The starting design is a nanobody modelled against the lactose phosphotransferase system repressor of Pseudoclavibacter. The effects described here, like the structures, come from computation rather than experiment. Residues are numbered sequentially along each chain, not by an antibody scheme.

Target sequence: MYATERHALILERIAQHGKVAVRELAGDLDVTPETIRRDLDQLELESLVRRVHGGAVGNALGSLAETAVAERQPLNHDAKVRIGETAEGLIPRGFTGSILIDAGTTTAEIAAALVRRPSDELARLQVISNSLPILALLAAHSELTTIAIGGRVRGLTSAAVGPSALAQLAALRPDLAFIGTNGISAEFGLSTPDPDEAAVKSAMCRGARRVVVAVDASKFDQDALTHIAPLSSVDALVTDQPPRAALADALTENDVEAVLA

Starting nanobody: QVQLQESGGGLVQPGGSLRLSCAASGFTFSLYYMRWYRQAPGEEREFVAFIRFTGVKTNYADSVKGRFTISRDNGKNTLYLQMNSLKPEDTAVYFCVAEGLLREESWGQGTQVTVSS

Modelled complex:
């Protein structure tokens, strides 16, 4: 039995029973426990299962699942750096104007790339964020004009949210916004677990003259609880892997260009 | 450096057709809004047609609706204008125009279209 056939059987078993055990799989598939452990390690590397003691379970997250910013920062780090550099590169050299950078670990890489620009370019920019980590990074560069969106700060994300943040955003029309999302899908569009974060992200999409979404492919075809915005609000998507199937079709239909990092 | 080169212009009789092309280089073509403008002698430049990134969203000047079709091929970095049912009033230099996400605008050199008996 080829490894690809064996992996399919393992995933089918997890779909039916929620979990698999190494010893049961080894017996059922007539292979060594070591072979099954290697298979499960490979499937976990591909994010198709989650390893547990003596086996694996399905890698499904509910619509309310949310990971702290500190825990998310190392995940897919190389992809986030490439996405950040590619998204930052959409800002022409010598541009004078306003850039809004949403909270998130991927959008933080945009800010990190931006502050590496020469001082005379930074002096041309007004950069707006509701993210404490991003604001701290930007404020360290005195040639930048940094605009802080304040409000109630969520400990999990270090993002300012709530009525005050919404009022501040409503008074602004940035030239370009870089938006992060926890899910992007063909039918539901952009989504995130927390309603207060969704409201802030939605206000950013409505206020900006151009909207660029920056996410890695792990966010494809995911619907979190709360809708942020339809795909028709988005001008471009910067990501590390090409969208496929229904998501690719929906992006084209909504005139959203996918830019590969 | 954005470079735009129009072609396909020429002399045509009223009621005839032409297809203009604009070859683009030096930038990520699929991230640019594309337009056709035209300018008749002694006149100001006039909007003709607009097409967004993927080609799904288009817009036309009233004077050309139903007769002209804008399209793009992002695989070939080329913008097109199919002009049908041409009239003497369509006589102009036609310009390919590219606009980036942050409104950086570049113009081609233009191609002459002459509609005459």
């Amino acid at each position: 039995m080829y490894a690809t056939e064996r992996h399919a059987l393992i995933l089918e078993r997890i779909a039916q029973h929620g979990k698999v055990a190494v010893r049961e799989l080894a017996g059922d598939l007539d292979v060594t426990p070591e072979t099954i452990r290697r298979d499960l390690d490979q499937l976990e590397l591909e994010s198709l299962v989650r390893r547990v003691h003596g086996g694996a379970v399905g890698n499904a997250l509910g619509s309310l699942a949310e990971t702290a910013v500190a825990e998310r920062q190392p995940l897919n780090h190389d992809a986030k750096v490439r996405i950040g550099e590619t998204a930052e590169g959409l800002i022409p050299r010598g541009f004078t104007g306003s850039i809004l950078i949403d909270a998130g670990t991927t959008t933080a890489e945009i800010a990190a790339a931006l502050v590496r620009r020469p001082s005379d370019e930074l002096a041309r920019l007004q950069v707006i964020s509701n993210s404490l980590p991003i604001l701290a990074l930007l404020a360290a560069h005195s040639e930048l004009t940094t605009i802080a969106i304040g409000g109630r700060v969520r400990g999990l994300t270090s993002a300012a949210v709530g009525p005050s943040a919404l009022a501040q955003l409503a008074a602004l029309r940035p030239d370009l916004a870089f938006i992060g999302t926890n899910g992007i899908s063909a039918e539901f569009g952009l989504s995130t677990p927390d309603p207060d974060e969704a409201a802030v992200k939605s206000a950013m999409c409505r206020g900006a003259r151009r909207v660029v979404v920056a996410v890695d492919a792990s966010k494809f075809d995911q619907d979190a609880l709360t809708h942020i915005a339809p795909l028709s609000s988005v001008d471009a998507l910067v990501t590390d892997q090409p969208p496929r199937a229904a998501l690719a079709d929906a992006l084209t239909e909504n005139d959203v260009e996918a830019v590969l990092a | 450096q954005v470079q735009l080169q129009e072609s396909g212009g020429g002399l045509v009789q009223p009621g005839g057709s032409l297809r203009l092309s604009c070859a683009a280089s030096g930038f990520t073509f699929s991230l640019y809004y594309m337009r056709w403008y035209r300018q008749a002698p002694g006149e100001e430049r006039e909007f003709v047609a607009f097409i967004r990134f993927t080609g799904v969203k288009t817009n036309y000047a009233d004077s050309v609706k139903g007769r002209f079709t804008i399209s793009r091929d992002n695989g070939k970095n080329t913008l097109y204008l199919q002009m049908n049912s041409l009239k003497p009033e369509d006589t102009a230099v036609y310009f390919c125009v590219a606009e980036g996400l942050l409104r950086e605008e570049s113009w081609g050199q233009g191609t002459q279209v002459t509609v005459s008996s």

All three binding loops touch the target. In CDR1, Ser30 and Leu31 meet the target's Glu257, while Tyr33 hydrogen bonds to its Arg210 and Asp235. CDR2 faces an acidic patch, where Arg52 forms salt bridges with the target's Asp235 and Asp255. In CDR3, Glu99 pairs with the target's Arg210, and Leu102 lies against its largely hydrophobic surface around Pro92, Phe95 and Leu176. This design is the initial baseline, the best so far, on which edits are made and judged.

Against the target, editing arginine 52 to alanine and lysine 57 to tyrosine makes for a binder predicted to be about unchanged. Ala52 gives up both salt bridges, and the binder's Tyr33 loses its hydrogen bonds. Tyr57 keeps contact with the target's Asp255 and adds a hydrogen bond to the Glu253 backbone. Either the gains offset the losses or those salt bridges were worth little. The baseline stays.

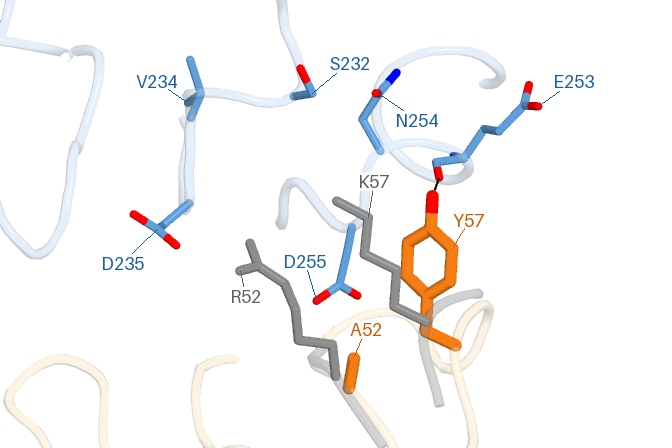
Arginine 52 to alanine and lysine 57 to tyrosine near the target's Asp235, Glu253 and Asp255, with old side chains gray, new ones orange and target residues blue. In every panel, a dashed line is a polar contact in that particular model; only those that persist from model to model count as bonds in the text.

With arginine 52 to asparagine and phenylalanine 53 to methionine in place, the binder is predicted to far outperform the baseline. The pose shifts. Asn52 leaves the target's aspartates and hydrogen bonds to Glu257, on a strand, which Met53 also engages through its backbone. The binder's Leu31 now settles against the target's helix at Gly89 and Leu90. The gain plausibly comes from this reseating, though neither edit can be credited alone. Both are carried forward.

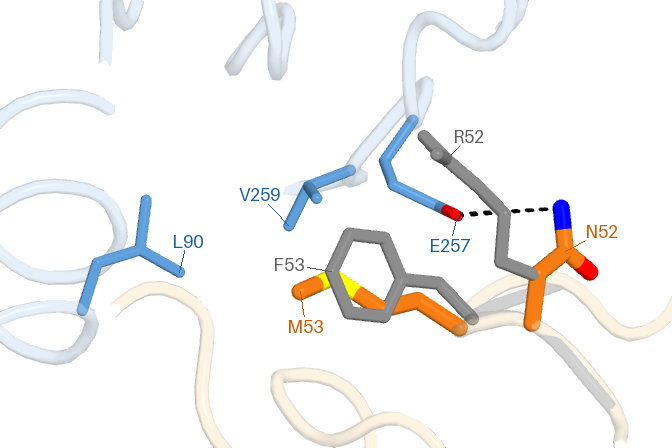
Arginine 52 to asparagine and phenylalanine 53 to methionine near the target's Leu90, Glu257 and Val259, with the old binder laid onto the new pose.

In silico, editing tyrosine 33 to serine and arginine 103 to threonine should lower affinity for the target. Thr103 removes a positive charge from beside the target's Arg210 and touches Pro92, both seemingly helpful. But little Ser33 no longer reaches the target's Glu257, and the binder's Glu104 comes away from Pro92. Those losses may outweigh any relief of repulsion, and the edits are dropped.

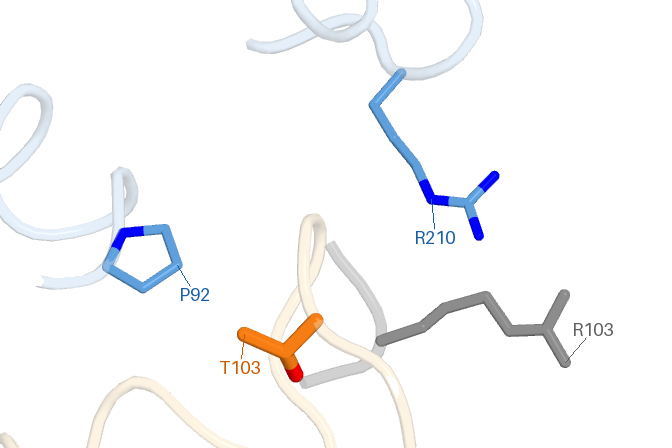
Arginine 103 to threonine beside the target's Pro92 and Arg210.

Editing methionine 53 to glycine and leucine 102 to phenylalanine makes for a far worse binder in the model. No reliable pose emerges, so only the old contacts can guide us. Met53 lay against the target's Glu257, and Leu102 against its Pro92, Phe95, Leu176 and Arg210. Glycine removes a side chain and loosens the backbone, while phenylalanine needs more room, so either could be responsible. Neither is kept.

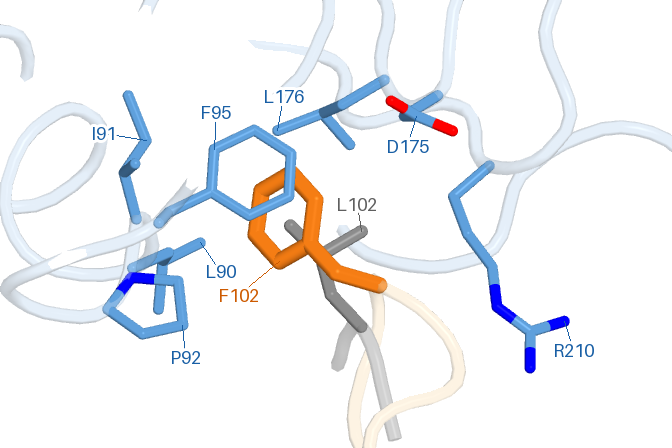
Leucine 102 to phenylalanine among the target's Pro92, Phe95, Leu176 and Arg210.

With tyrosine 33 to arginine and glutamate 104 to aspartate in place, the binder is expected to outperform the baseline. Arg33 rests against the target's Glu257 as tyrosine did, and Asp104 still touches its Pro92. The contacts do not explain the gain. A positive charge near an acidic surface may help, although no salt bridge appears. This becomes the baseline.

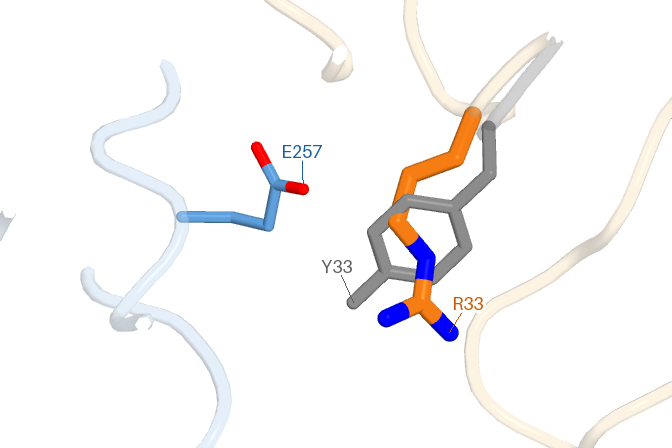
Tyrosine 33 to arginine beside the target's Glu257.

In silico, editing methionine 53 to leucine and threonine 54 to methionine should weaken binding. Leu53 keeps the backbone hydrogen bond and contact with the target's Glu257, and Met54 leans on Ala258, which threonine only grazed. No lost contact accounts for the decline. Branched leucine may fit less comfortably than flexible methionine, but position 54 could also be the cause. The baseline holds.

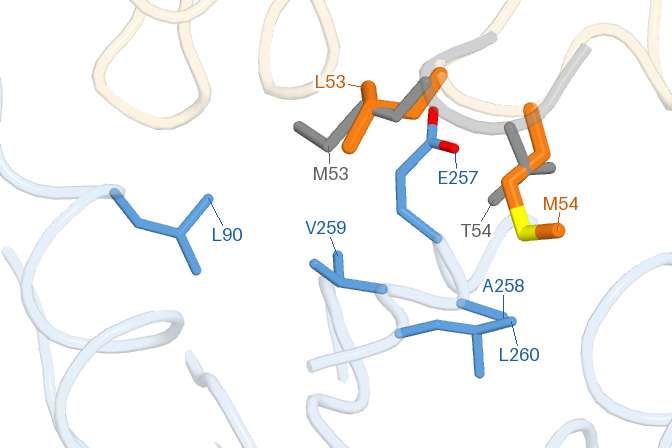
Methionine 53 to leucine and threonine 54 to methionine along the target's Glu257, Ala258 and Val259.

Against the target, editing serine 30 to arginine and leucine 101 to isoleucine makes for a better predicted binder. Ser30 had no lasting contact, whereas the longer Arg30 hydrogen bonds to the target's Thr86 and the backbone of Leu260. Ile101 preserves the backbone hydrogen bond to the target's Arg210 and fits against Leu90 and Asp235, and the binder's Leu102 gains contact with Asp175. Both edits add plausible interactions, and both join the baseline.

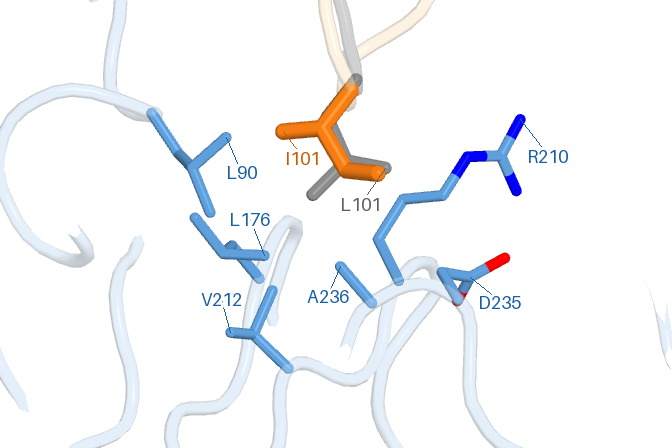
Leucine 101 to isoleucine among the target's Leu90, Arg210 and Asp235.

With arginine 30 to phenylalanine and aspartate 104 to glutamate in place, the binder is predicted to roughly match the baseline. Phe30 trades arginine's hydrogen bonds for a ring lying against the target's Thr86 and Val259. Glu104 still meets the target's Pro92, and the binder's Ile101 picks up Leu176. Nonpolar contact may be standing in for polar contact, but without a gain the baseline stays.

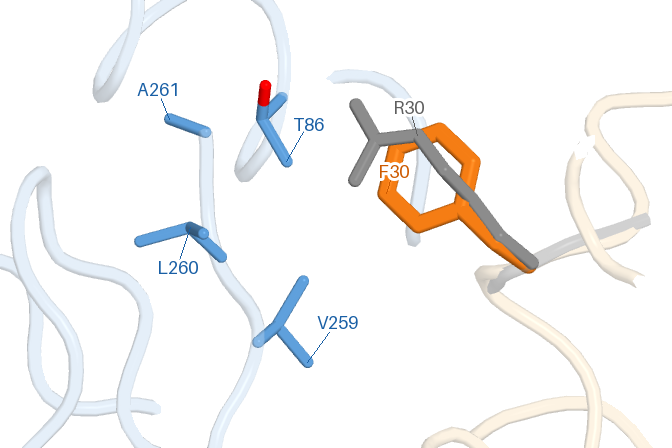
Arginine 30 to phenylalanine near the target's Thr86, Val259 and Leu260.

In silico, editing arginine 30 to histidine and aspartate 104 to glutamine should leave affinity about the same. His30 only brushes the target's Thr86, Val259 and Leu260. Gln104 keeps the Pro92 contact, and the binder's Ile101 again reaches Leu176. This suggests that neither the hydrogen bonds at 30 nor the charge at 104 is essential. The edits are not retained.

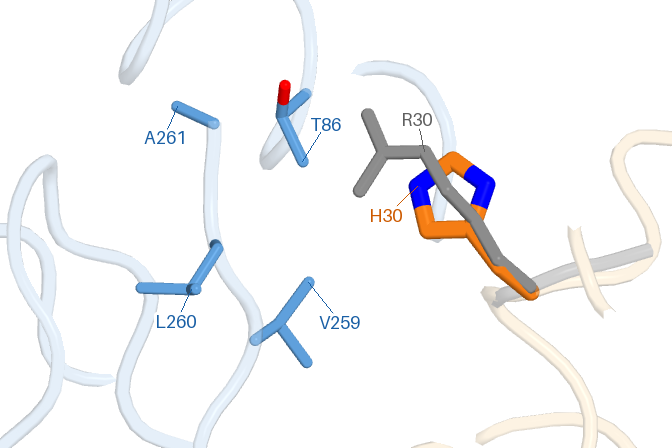
Arginine 30 to histidine near the target's Thr86, Val259 and Leu260.

Editing arginine 30 to asparagine and leucine 31 to arginine makes for a worse binder, as modelled. Asn30 falls out of regular contact. Arg31 touches the target's Thr86 and Leu90 but no longer Gly89, and the binder's Asn52 loses its hydrogen bond to Glu257. Since position 30 has seemed forgiving, the likelier culprit is the charge placed on a hydrophobic helix face. Both edits are discarded.

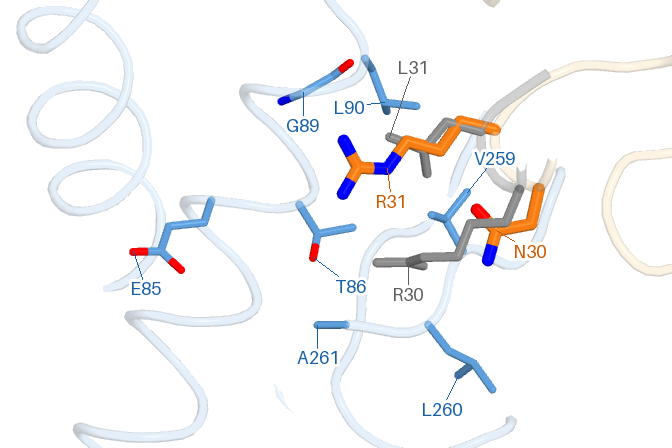
Arginine 30 to asparagine and leucine 31 to arginine beside the target's Thr86, Gly89 and Leu90.

With leucine 102 to tryptophan and arginine 103 to tryptophan in place, the binder is predicted to fall far below the baseline. Trp102 reaches the target's Leu176 and Arg209 but loses Pro92, while Trp103 lies against Arg210 without the old repulsion. That sounds attractive, yet touching more surface need not mean fitting it, and adjacent large rings may be too bulky here. The baseline stands.

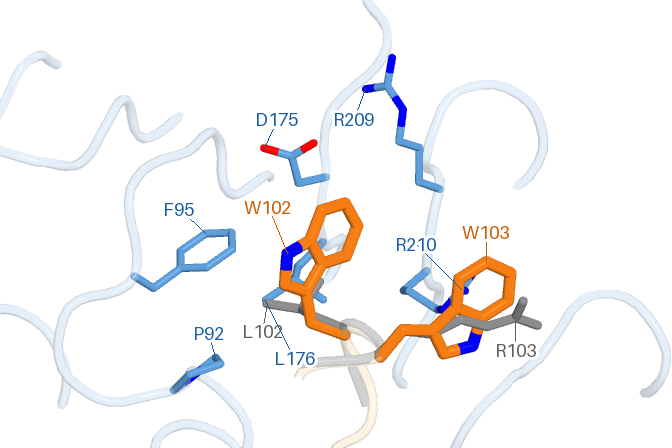
Leucine 102 and arginine 103, each to tryptophan, near the target's Pro92, Phe95, Arg209 and Arg210.

In silico, editing arginine 30 to proline and leucine 102 to tyrosine should sharply lower affinity. The binder cannot be placed with confidence. Proline cannot supply arginine's hydrogen bonds to the target's Thr86 and Leu260, and it may distort CDR1. Tyrosine puts another ring where leucine nestled against the target's Pro92 and Phe95. Neither edit goes forward.

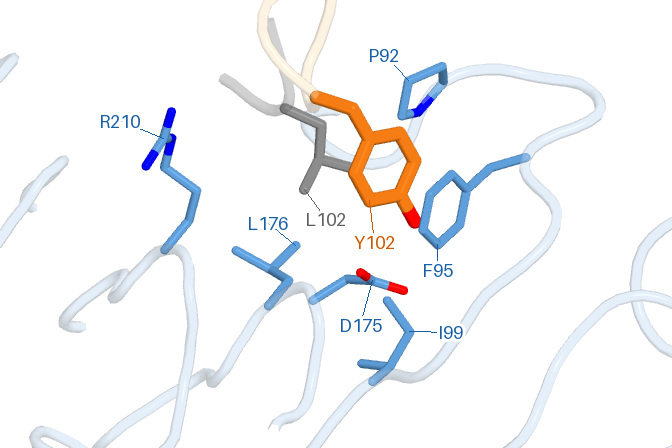
Leucine 102 to tyrosine near the target's Pro92, Phe95 and Asp175, with the variant laid onto the earlier design's pose.

Against the target, editing methionine 53 to histidine and arginine 103 to tryptophan makes for a much worse predicted binder. His53 still touches the target's Glu257, but both its backbone hydrogen bond and the bond from the binder's Asn52 are gone. Trp103 hardly meets the target's Arg210, and the binder's Leu102 loses Asp175. Both CDR2 and CDR3 appear loosened, and the baseline is kept.

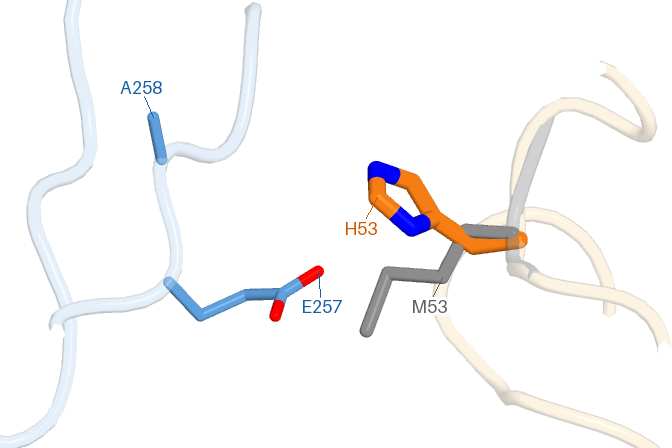
Methionine 53 to histidine beside the target's Glu257 and Ala258, with the old binder laid onto the new pose.

With arginine 33 to tyrosine and methionine 53 to leucine in place, the binder is expected to underperform the baseline by a wide margin. Both residues still lie against the target's Glu257, but position 53 loses its backbone hydrogen bond, and the positive charge at 33 is gone. This fits the earlier hints favoring arginine and methionine, without separating them. The baseline remains.

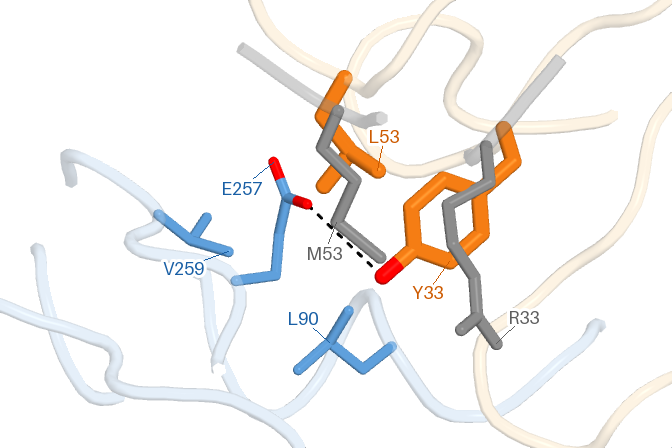
Arginine 33 to tyrosine and methionine 53 to leucine near the target's Leu90, Glu257 and Val259.

In silico, editing asparagine 52 to lysine and arginine 103 to threonine should greatly reduce affinity. Lys52 leaves the target's Glu257 for Asp255, Thr103 exchanges Arg210 for Pro92, and the pose shifts. The binder's Arg30 gains a salt bridge with Glu257, but its Leu31 comes off the target's Gly89 and Leu90. The new charge pair seems poor compensation for the lost seating. These edits are set aside.

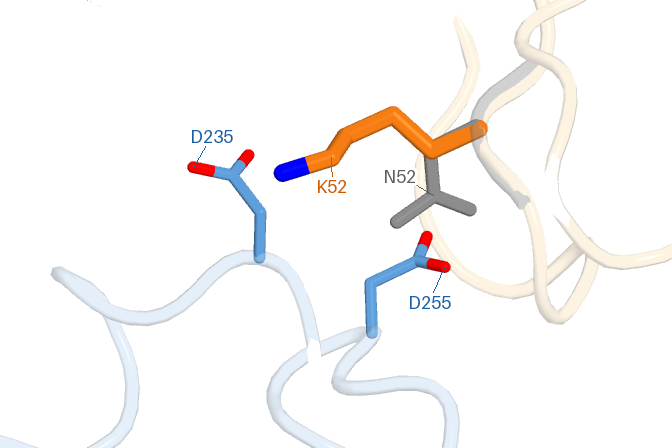
Asparagine 52 to lysine near the target's Asp235 and Asp255, with the old binder laid onto the new pose.

Editing leucine 31 to aspartate and lysine 57 to methionine makes for a weaker binder in the prediction. Asp31 keeps the target's Leu90 but loses Gly89, and Met57 cannot make the salt bridge that Lys57 has formed with Asp255. The binder's Arg33 takes over that pairing, so the charge against the helix may be the greater cost. The baseline is unchanged.

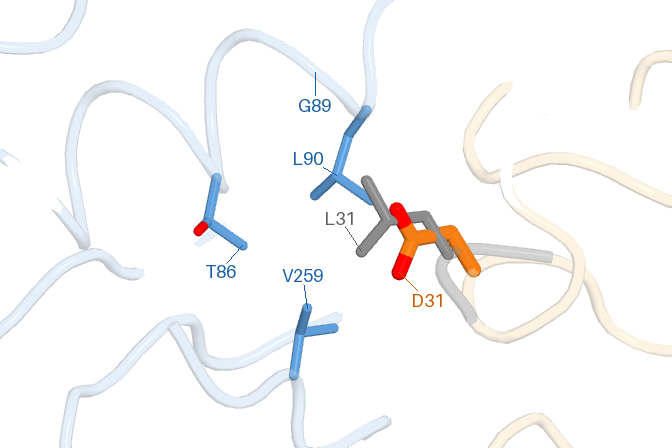
Leucine 31 to aspartate beside the target's Thr86, Gly89 and Leu90.

With leucine 31 to glutamine and leucine 102 to histidine in place, the binder is predicted to do far worse than the baseline. No trustworthy pose is found. One leucine covered the target's Gly89 and Leu90, the other its Pro92 and Phe95, and making both polar probably removes the main hydrophobic anchors. Neither edit is adopted.

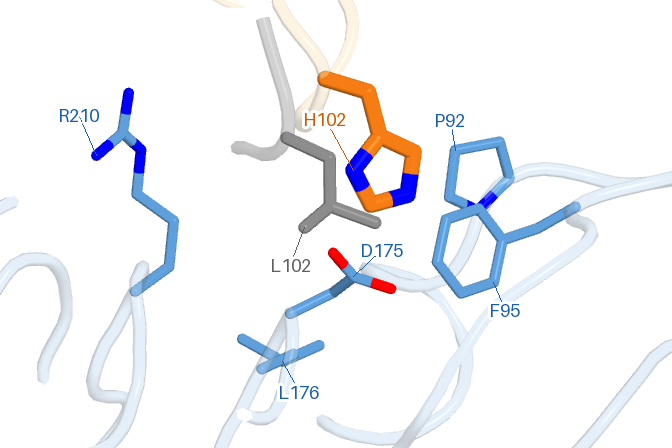
Leucine 102 to histidine near the target's Pro92, Phe95 and Asp175, with the variant laid onto the earlier design's pose.

The best design overall carries Arg30, Arg33, Asn52, Met53, Ile101 and Asp104. It is predicted to bind far better than the start, with a confidently modelled interface.

Final nanobody: QVQLQESGGGLVQPGGSLRLSCAASGFTFRLYRMRWYRQAPGEEREFVAFINMTGVKTNYADSVKGRFTISRDNGKNTLYLQMNSLKPEDTAVYFCVAEGILRDESWGQGTQVTVSS

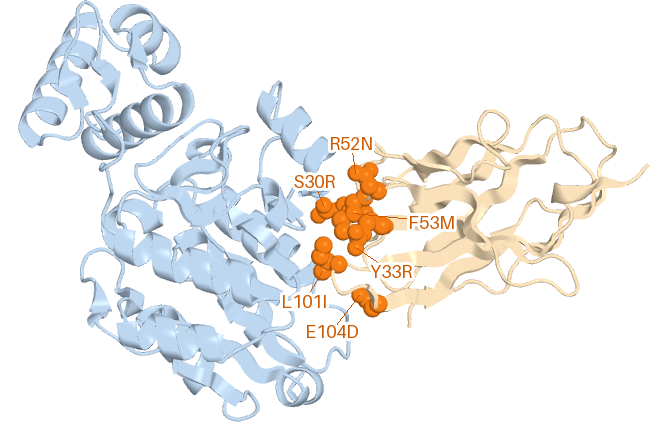
The whole final complex, with the target pale blue, the binder pale orange and side chains that differ from the start as orange spheres.

Because edits came in pairs, preferences at single positions remain inferences. The predictions favor medium-sized aliphatic side chains on the target's hydrophobic surface: binder Leu31 on Gly89 and Leu90, Ile101 beside Leu90 with its backbone bonded to Arg210, and Leu102 against Pro92 and Phe95. At the target's Glu257 they favor a short polar Asn52, a flexible Met53 with its backbone hydrogen bond intact, and Arg33 nearby. Binder positions 30 and 104 look more tolerant, accepting arginine, phenylalanine or histidine at the first and aspartate, glutamate or glutamine at the second.

The predictions argue against charged or polar residues at binder position 31, rings at 102, lysine at 52, and glycine, leucine or histidine at 53. They also give no reason to remove the binder's Arg103: despite the like charge of the target's Arg210 beside it, every design that replaces it is predicted to bind less well.